# Minibinder mutations against a sugar ABC transporter ATP-binding protein

Target, the ATP-binding protein of a sugar ABC transporter: MSDQPLVRMRGITKRFGGVTALQDVDLEAYSGEVLAIVGDNGAGKSTLIKILTGVYQATEGEIFLDGKRLEMSSHSDAIKVGIDAVYQTLALADHLTPANNMFLGNELTKRVLGIPMLDNRRMKSEATRILDERLGVRLRSMDVQTDSLSGGQRQAVAIARAVYHEDLRLLVMDEPTAALGPQETARTLKLIKSLRDQGLAVILISHSLDDVFEVADRVHVQRRGRAVGVVNTAQSSVQEVLGLIVGAQDAAA

Starting binder: MSDEVTYDDFTEDELAEVFRLEREADRHHRLFFNGFISEKTLRRLVQRILRQMQVIAEAARRRR

A model of the two together, with the target as the first chain:
Amino acid sequence: MSDQPLVRMRGITKRFGGVTALQDVDLEAYSGEVLAIVGDNGAGKSTLIKILTGVYQATEGEIFLDGKRLEMSSHSDAIKVGIDAVYQTLALADHLTPANNMFLGNELTKRVLGIPMLDNRRMKSEATRILDERLGVRLRSMDVQTDSLSGGQRQAVAIARAVYHEDLRLLVMDEPTAALGPQETARTLKLIKSLRDQGLAVILISHSLDDVFEVADRVHVQRRGRAVGVVNTAQSSVQEVLGLIVGAQDAAA
Amino acid sequence: MSDEVTYDDFTEDELAEVFRLEREADRHHRLFFNGFISEKTLRRLVQRILRQMQVIAEAARRRR
């Protein structure tokens, strides 16, 4: 395990439309680790990951990648350095196949008589490969519409989209189990742990502390725009984290 | 003393609207991440939301 975090956020302050949504937030994420970000509504969790993924610019503070100052003006900049995100509320196109969803906006092409054409066969084979090799998922058919898939299968397609690029270093997941039943939740948590074990840094936002304690190595607690503690799940409990969320207990340094 | 408006400065109705706007921004963000809209479109939609947030923040600031 490296002593240096893959990503470090230092003193992050964000004013969002005249509202201070984050104030002086520090955060570290490590390769091969799952960090959960928890907190109530208004805690600043979504704003924090939007800054990390290049959607928002911090008003104050710095971000470091591999110890070097990182400046991003867009989400495209985040993707170029290996940072991407997956949202639970799946903006997948229900009438497209899994492969077409995976490559939407980044379609593979081939030349036919000198003209670039969509390479549907290659997209299908690559989607099948990534789902199987990286995620351990085999769909009954790759030719079905995505709306015929289970919630967990749809989540796997969304994750496959992000992990397709081999230079991915940090994956941010927003509520990856919120719309899933218990069986699909268990499969998704196992998939997240597998990605961690492959060396990926994972940050996830979740309102389910049971899921957090199942999957995360550390928990970063946000309250009212501030970081109020970071705990190791092996040395903490759901009750201690809940106390930090509601303000009944602050983490000791 | 801070001049910054925080969530503590808002009425219940204002908080509900701020959270609604945040959820709307999240929705646009997800559309961008999944390839349904361009980064230029995302920025335009988020800018509209930020302007609405500013109106709410200014109302709260004037009450202080």

All structures and effects on binding were computed by a predictive model, and none was measured.

## Trial 1

From what the model said, valine in place of the binder's Ile49 likely had no effect on binding. This shortened a hydrophobic side chain in helix 2. Neither version could be placed reliably on the target, so there were no contacts to interpret. The starting design remained the reference.

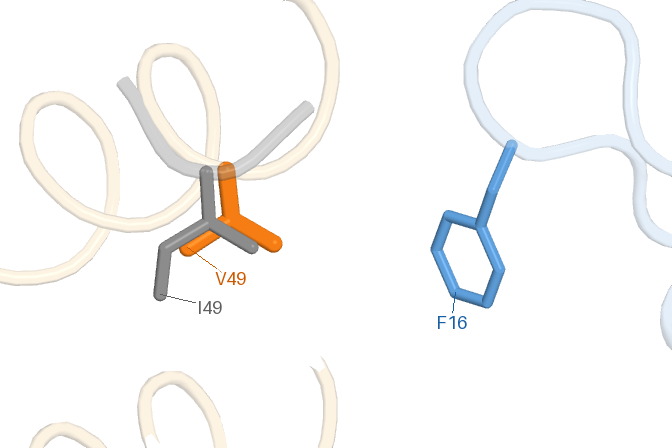
Valine in place of Ile49 near the target's Phe16, with the old side chain gray, the new one orange and target residues blue. Only one of the repeated predictions is pictured each time, with dashes for its possible hydrogen bonds; the text goes by what most predictions agree on, which may be fewer bonds.

## Trial 2

Applied to the reference, histidine in place of Leu50 was predicted to favor binding. The binder now had a credible pose, with this helix 2 residue resting against the target's Phe16 and Tyr56. A flat, polar ring may have suited these aromatic neighbors better than leucine's branched chain. This design became the reference.

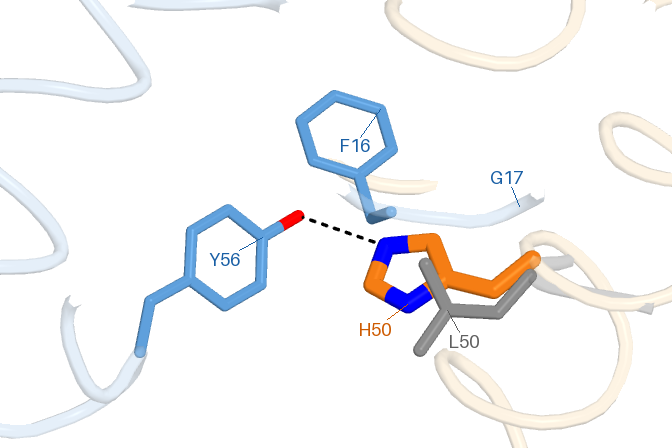
Histidine in place of Leu50, with the target's Phe16, Gly17 and Tyr56.

## Trial 3

Glutamate in place of Phe10, methionine in place of Asp26 and proline in place of His50 amounted to a large downgrade to predicted binding. The pose became uncertain, and the mutations were discarded.

In the reference, the binder's loop residue Phe10 lay against the target's Val19. Asp26, in helix 1, hydrogen-bonded to the target's Ser46 and formed a salt bridge with its Lys50. The mutations put a charge at a hydrophobic contact, removed that salt bridge, and replaced the ring at position 50 with a helix breaker. Any of these could have been responsible.

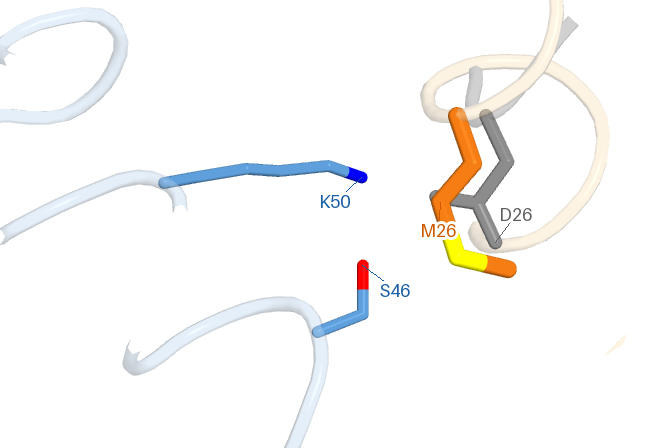
Methionine in place of Asp26, laid onto the earlier design's pose, with the target's Ser46 and Lys50.

## Trial 4

With isoleucine adopted in place of Gly35, the target was expected to be held more weakly. The glycine, in the loop between the binder's helices, had only grazed the target's Leu104 and Arg161, and the mutant had no dependable pose. The turn may have needed glycine's small size or backbone freedom. Gly35 was kept.

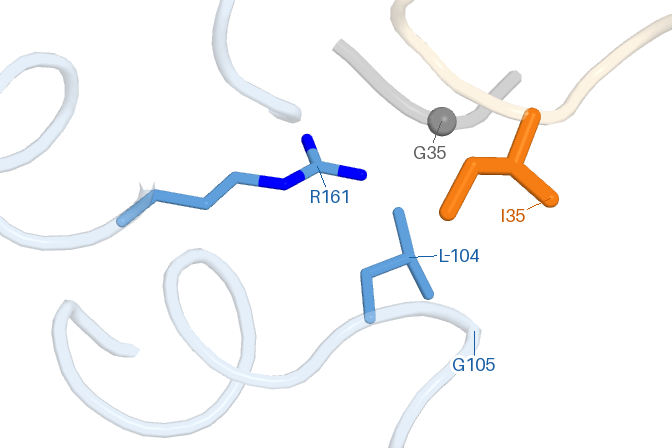
Isoleucine in place of Gly35, with the target's Leu104, Gly105 and Arg161.

## Trial 5

In the presence of tyrosine in place of Glu4, modelled binding appeared greatly enhanced. In the binder's N-terminal loop, the glutamate had formed a salt bridge with the target's Arg15 and a hydrogen bond with Thr20. Tyrosine gave these up and lay across Arg15, Gly18 and Val19.

The binder's Val5 and Gln54 gained hydrogen bonds to the backbone of the target's Gly18, and Met53 met the target's Gly17, although Phe33 lost a backbone hydrogen bond to the target's Arg161. The ring probably helped seat the binder around this glycine turn. The mutant became the reference.

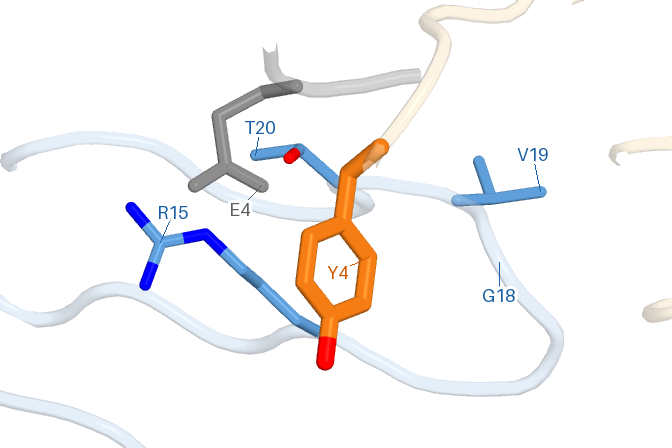
Tyrosine in place of Glu4, with the target's Arg15, Gly18, Val19 and Thr20.

## Trial 6

Introducing alanine in place of Gln47 left the binder's predicted affinity about the same. Neither side chain at this helix 2 position made lasting contact with the target, and both residues suit a helix. The reference was unchanged.

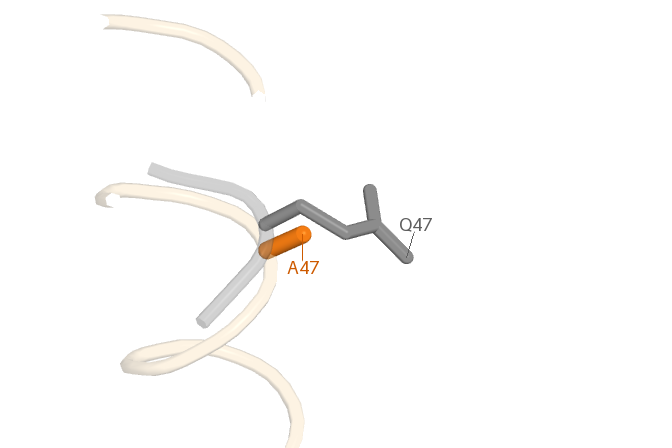
Alanine in place of Gln47, with no target residue close enough to be drawn.

## Trial 7

According to the model, lysine in place of Leu42 likely diminished binding. The leucine, in helix 2, had brushed the target's Val55, whereas lysine made no consistent contact. So light a touch hardly explained the loss, though a charge may have been unwelcome near valine, or leucine may have supported the binder's own fold. Leu42 stayed.

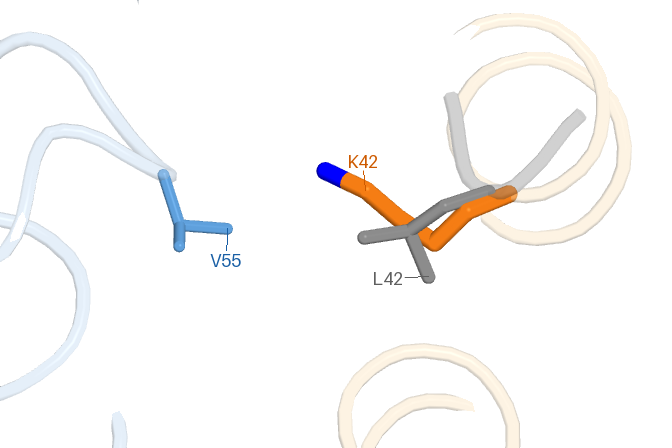
Lysine in place of Leu42, with the target's Val55.

## Trial 8

Applied together to the reference, tyrosine in place of Phe19, alanine in place of His29 and alanine in place of Arg30 were predicted to favor binding. All three lay in helix 1. Tyr19 kept phenylalanine's contacts with the target's Asn41 and Gly42 and added a hydrogen bond to the Asn41 backbone. His29 had leaned on the target's Lys50, Val55 and Tyr56, while Ala29 met Tyr87 instead. Ala30 preserved arginine's contact with Tyr87.

The binder's Phe33 regained its backbone bond to the target's Arg161, and Leu42 settled against the target's Val55. Smaller side chains may have let the helix sit more snugly, but no mutation was tested alone. All three entered the reference.

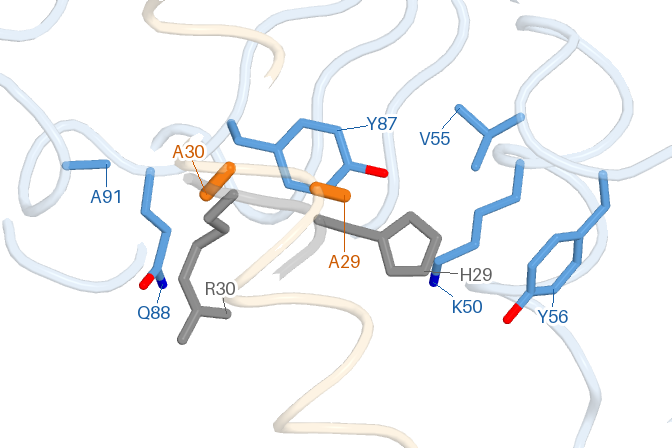
Alanines in place of His29 and Arg30, with the target's Lys50, Val55, Tyr56, Tyr87, Gln88 and Ala91.

## Trial 9

Methionine in place of Glu22 came out as a large downgrade to computed binding. In helix 1, glutamate had just reached the target's Phe16, while methionine pressed against Ala21. The binder's Tyr7 gained contacts with the target's Ala21, Gly42 and Arg224, but both Tyr4 and Tyr7 left the target's Val19, and Tyr19 lost its hydrogen bond to the target's Asn41. The new contacts seemed to come at the expense of a better arrangement. Glu22 was retained.

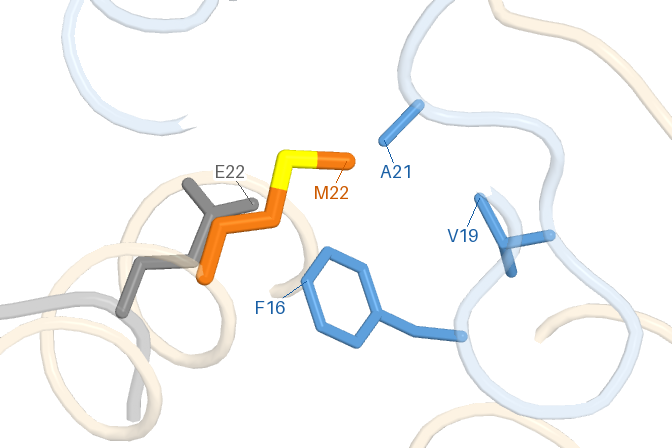
Methionine in place of Glu22, with the target's Phe16, Val19 and Ala21.

## Trial 10

With methionine adopted in place of Phe36, the target was expected to be held about equally tightly. From the loop between the helices, phenylalanine had covered the target's Ala91, Leu92, Ala93 and Leu104, and methionine kept Ala93 and Leu104. The binder's Asn34 picked up Leu92 but lost its backbone bond to the target's Arg161, and Asp26 came near the target's like-charged Asp174. The hydrophobic patch apparently accepted a flexible chain as well as a ring. The reference kept Phe36.

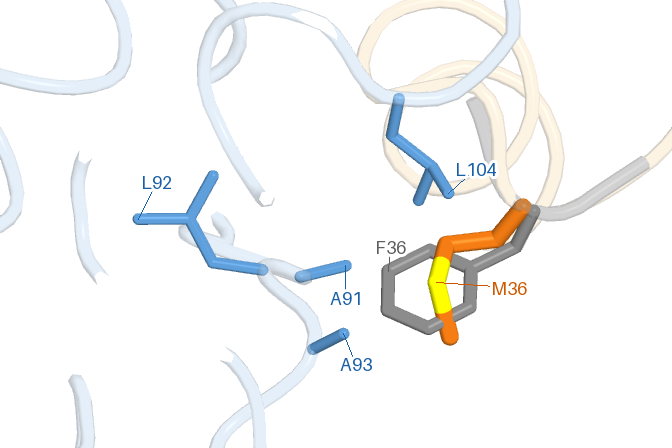
Methionine in place of Phe36, with the target's Ala91, Leu92, Ala93 and Leu104.

## Trial 11

In the presence of isoleucine in place of Val5, aspartate in place of Asn34 and aspartate in place of Glu39, modelled binding appeared sharply diminished. Ile5 kept valine's contacts. Asp34, at the end of helix 1, added a salt bridge with the target's Arg161 and a hydrogen bond to its Ala91 backbone.

In helix 2, however, Glu39 had hydrogen-bonded to the backbone of the target's His75 and Ser76, and the shorter aspartate only skimmed Ser74 and His75. The binder's Arg43 and His50 also lost hydrogen bonds to the target's Ser73 and Tyr56, respectively. Lost reach at position 39 was a plausible but unisolated cause. The set was dropped.

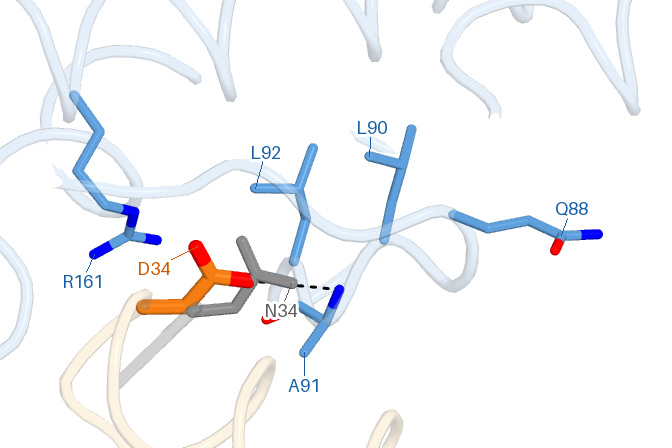
Aspartate in place of Asn34, with the target's Gln88, Leu90, Ala91, Leu92 and Arg161.

## Trial 12

Introducing arginine in place of Leu31, alanine in place of Asn34 and arginine in place of Gln54 kept the binder's predicted affinity roughly level. Leu31, in helix 1, had been marginal to the target's Ala91, and arginine made no stable contact. Ala34 only loosely approached Ala91 and Arg161, without the backbone bond to the latter. Arg54, in helix 2, kept the backbone pairing with the target's Gly17 but lost glutamine's bond to Gly18. The lost bonds seemed dispensable, unless the mutations offset one another. The reference stood.

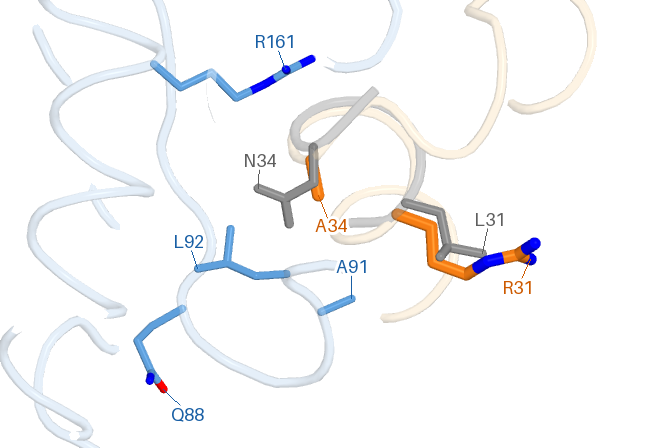
Alanine in place of Asn34 and arginine in place of Leu31, with the target's Gln88, Ala91, Leu92 and Arg161.

## Trial 13

From what the model said, phenylalanine in place of Tyr4 likely made no difference to binding. It covered the target's Arg15, Gly18 and Val19 just as tyrosine had, suggesting that the ring mattered and the hydroxyl did not. Tyr4 remained in the reference.

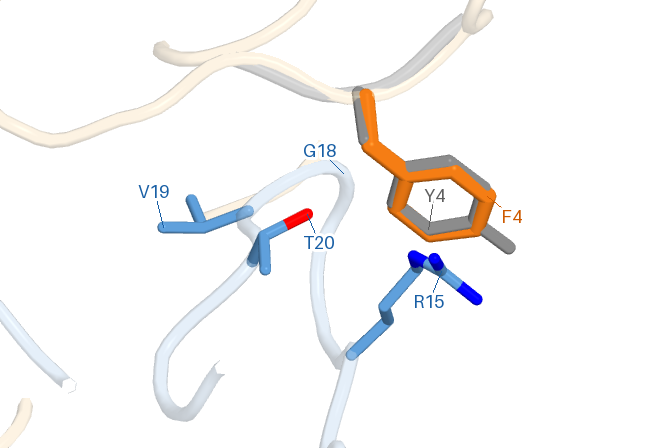
Phenylalanine in place of Tyr4, with the target's Arg15, Gly18, Val19 and Thr20.

## Trial 14

Applied to the reference, glycine in place of Tyr4 was predicted to disfavor binding. With no side chain, the position lost the target's Arg15 and Val19 and made only faint contact with Gly18 and Thr20. The binder's Glu39 gained a hydrogen bond, but Arg43, His50 and Gln54 lost theirs to the target's Ser73, Tyr56 and Gly17, respectively. The ring may therefore have steadied helix 2 on the target as well. The mutation was set aside.

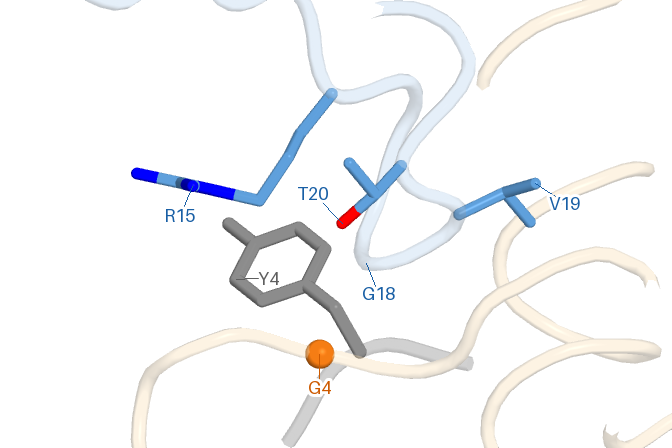
Glycine in place of Tyr4, with the target's Arg15, Gly18, Val19 and Thr20.

## Trial 15

Glutamate in place of Thr6, serine in place of Asn34 and glutamine in place of Met53 added up to a large downgrade to predicted binding. Position 6, in the N-terminal loop, lost a slight contact with the target's Thr20. Ser34 stayed against the target's Ala91 but lost the backbone bond to Arg161. In helix 2, Met53 had rested on the target's Phe16, which the polar glutamine scarcely met.

The binder's Tyr7, Tyr19 and Arg43 also lost contacts. Since the Arg161 bond had been lost without penalty before, poorer cover of Phe16 was a reasonable suspect, though untested alone. None of the three was kept.

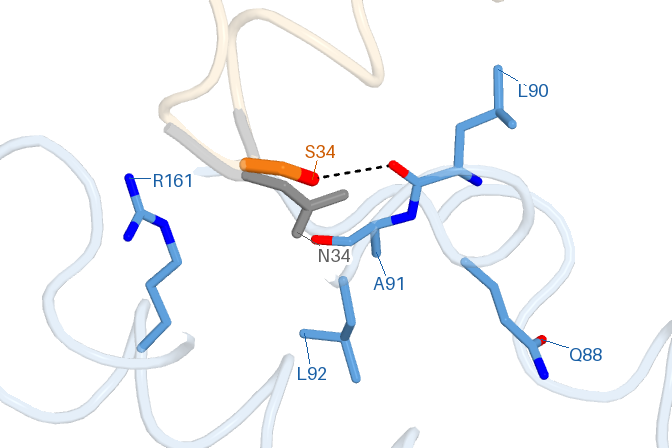
Serine in place of Asn34, with the target's Gln88, Leu90, Ala91, Leu92 and Arg161.

## Trial 16

With glutamate adopted in place of Tyr4, histidine in place of Gly35 and lysine in place of Gln54, the target was expected to be held far more weakly. Glu4 recovered its polar bonds to the target's Arg15 and Thr20 but left Gly18 and Val19. His35 pressed on the target's Leu104 and Arg161, while the neighboring Phe36 lost Leu104. Lys54 still touched the target's Gly17 but lacked glutamine's hydrogen bonds. Trials 4 and 5 suggested that both the bulk at position 35 and the missing ring contributed. The reference was unchanged.

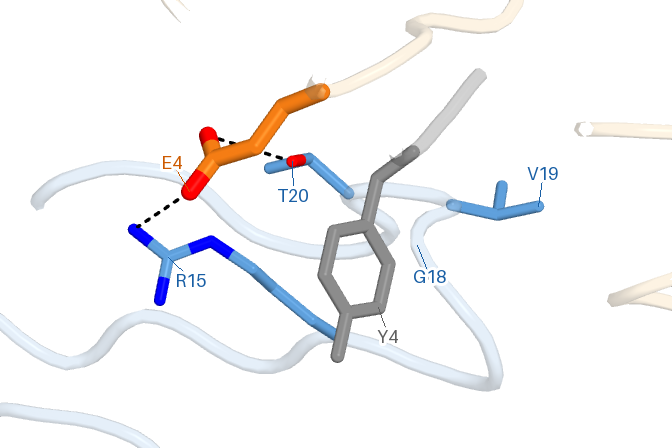
Glutamate in place of Tyr4, with the target's Arg15, Gly18, Val19 and Thr20.

## Trial 17

In the presence of methionine in place of Tyr4, modelled binding appeared diminished. Methionine reached the target's Arg15 and Gly18 but missed Val19. As with glycine, the binder's Glu39 gained a hydrogen bond while Arg43 and His50 lost theirs. Hydrophobicity alone seemed insufficient here without a broad, rigid ring. Tyr4 was kept.

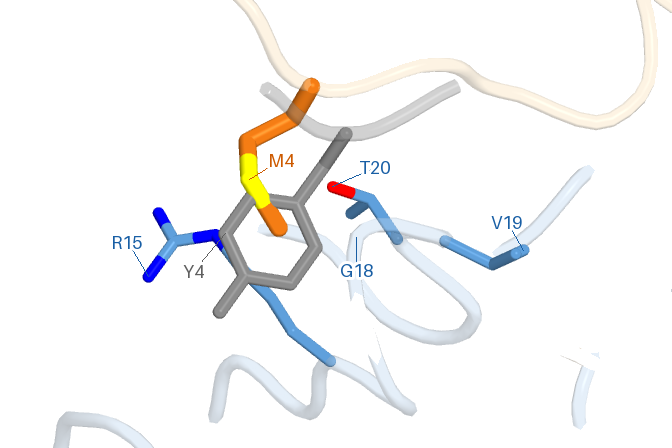
Methionine in place of Tyr4, with the target's Arg15, Gly18, Val19 and Thr20.

## Trial 18

Introducing methionine in place of Tyr4, tyrosine in place of Val5 and leucine in place of Tyr7 greatly lowered the binder's predicted affinity. Met4 touched only the target's Arg15. Tyr5 kept the backbone pairing with Gly18 and Thr20 but lost Val19, and Leu7 left Val19 and Gly42 for Arg224. All three loop positions had thus let go of the target's Val19, which may explain a larger loss than with Met4 alone. The mutations were discarded.

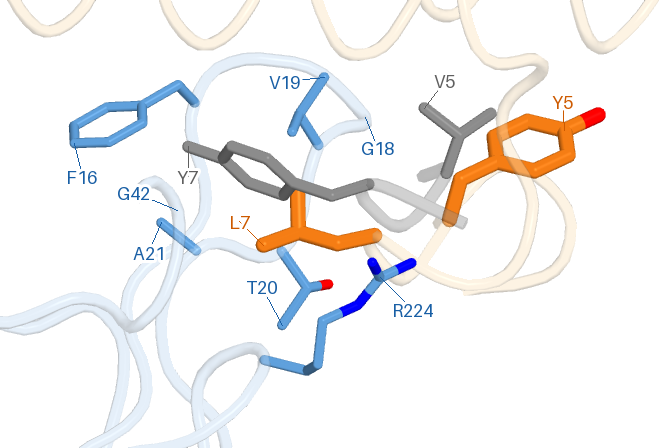
Leucine in place of Tyr7 and tyrosine in place of Val5, with the target's Phe16, Gly18, Val19, Thr20, Ala21, Gly42 and Arg224.

## Final design

The best design was the reference established in trial 8, carrying Tyr4, Tyr19, Ala29, Ala30 and His50. It had a confidently modelled interface and was predicted to bind far better than the start.

Final binder: MSDYVTYDDFTEDELAEVYRLEREADRHAALFFNGFISEKTLRRLVQRIHRQMQVIAEAARRRR

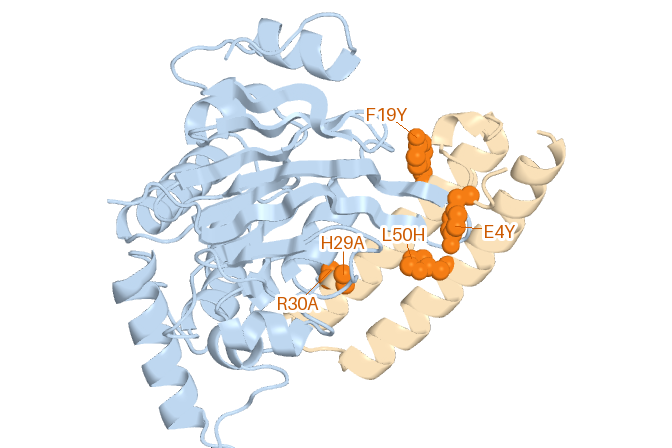
The whole final complex, with the target pale blue, the binder pale orange and side chains that differ from the start as orange spheres.

## What the predictions favored

Around the target's Arg15 to Thr20, the predictions favored an aromatic ring at binder position 4, either tyrosine or phenylalanine. The binder's Val5 paired with the target's backbone there and joined Tyr7 and Phe10 on Val19. In helix 2, His50 met the target's Phe16 and Tyr56, hydrophobic Met53 covered Phe16, and Glu39 was long enough to reach the backbone of the target's His75 and Ser76.

Along helix 1, Tyr19 and small residues at 29 and 30 were favored as a set. Asp26 paired with the target's Lys50, and Phe33 lay among the target's Val55, His75, Ala85 and Tyr87, though neither was tested alone. Position 36 accepted phenylalanine or methionine against the target's Ala93 and Leu104.

The predictions argued against glutamate, glycine or methionine at binder position 4, bulk at 35, methionine at 22 and lysine at 42. Added contacts, even salt bridges, did not make up for changes that pulled the binder off the target's Val19.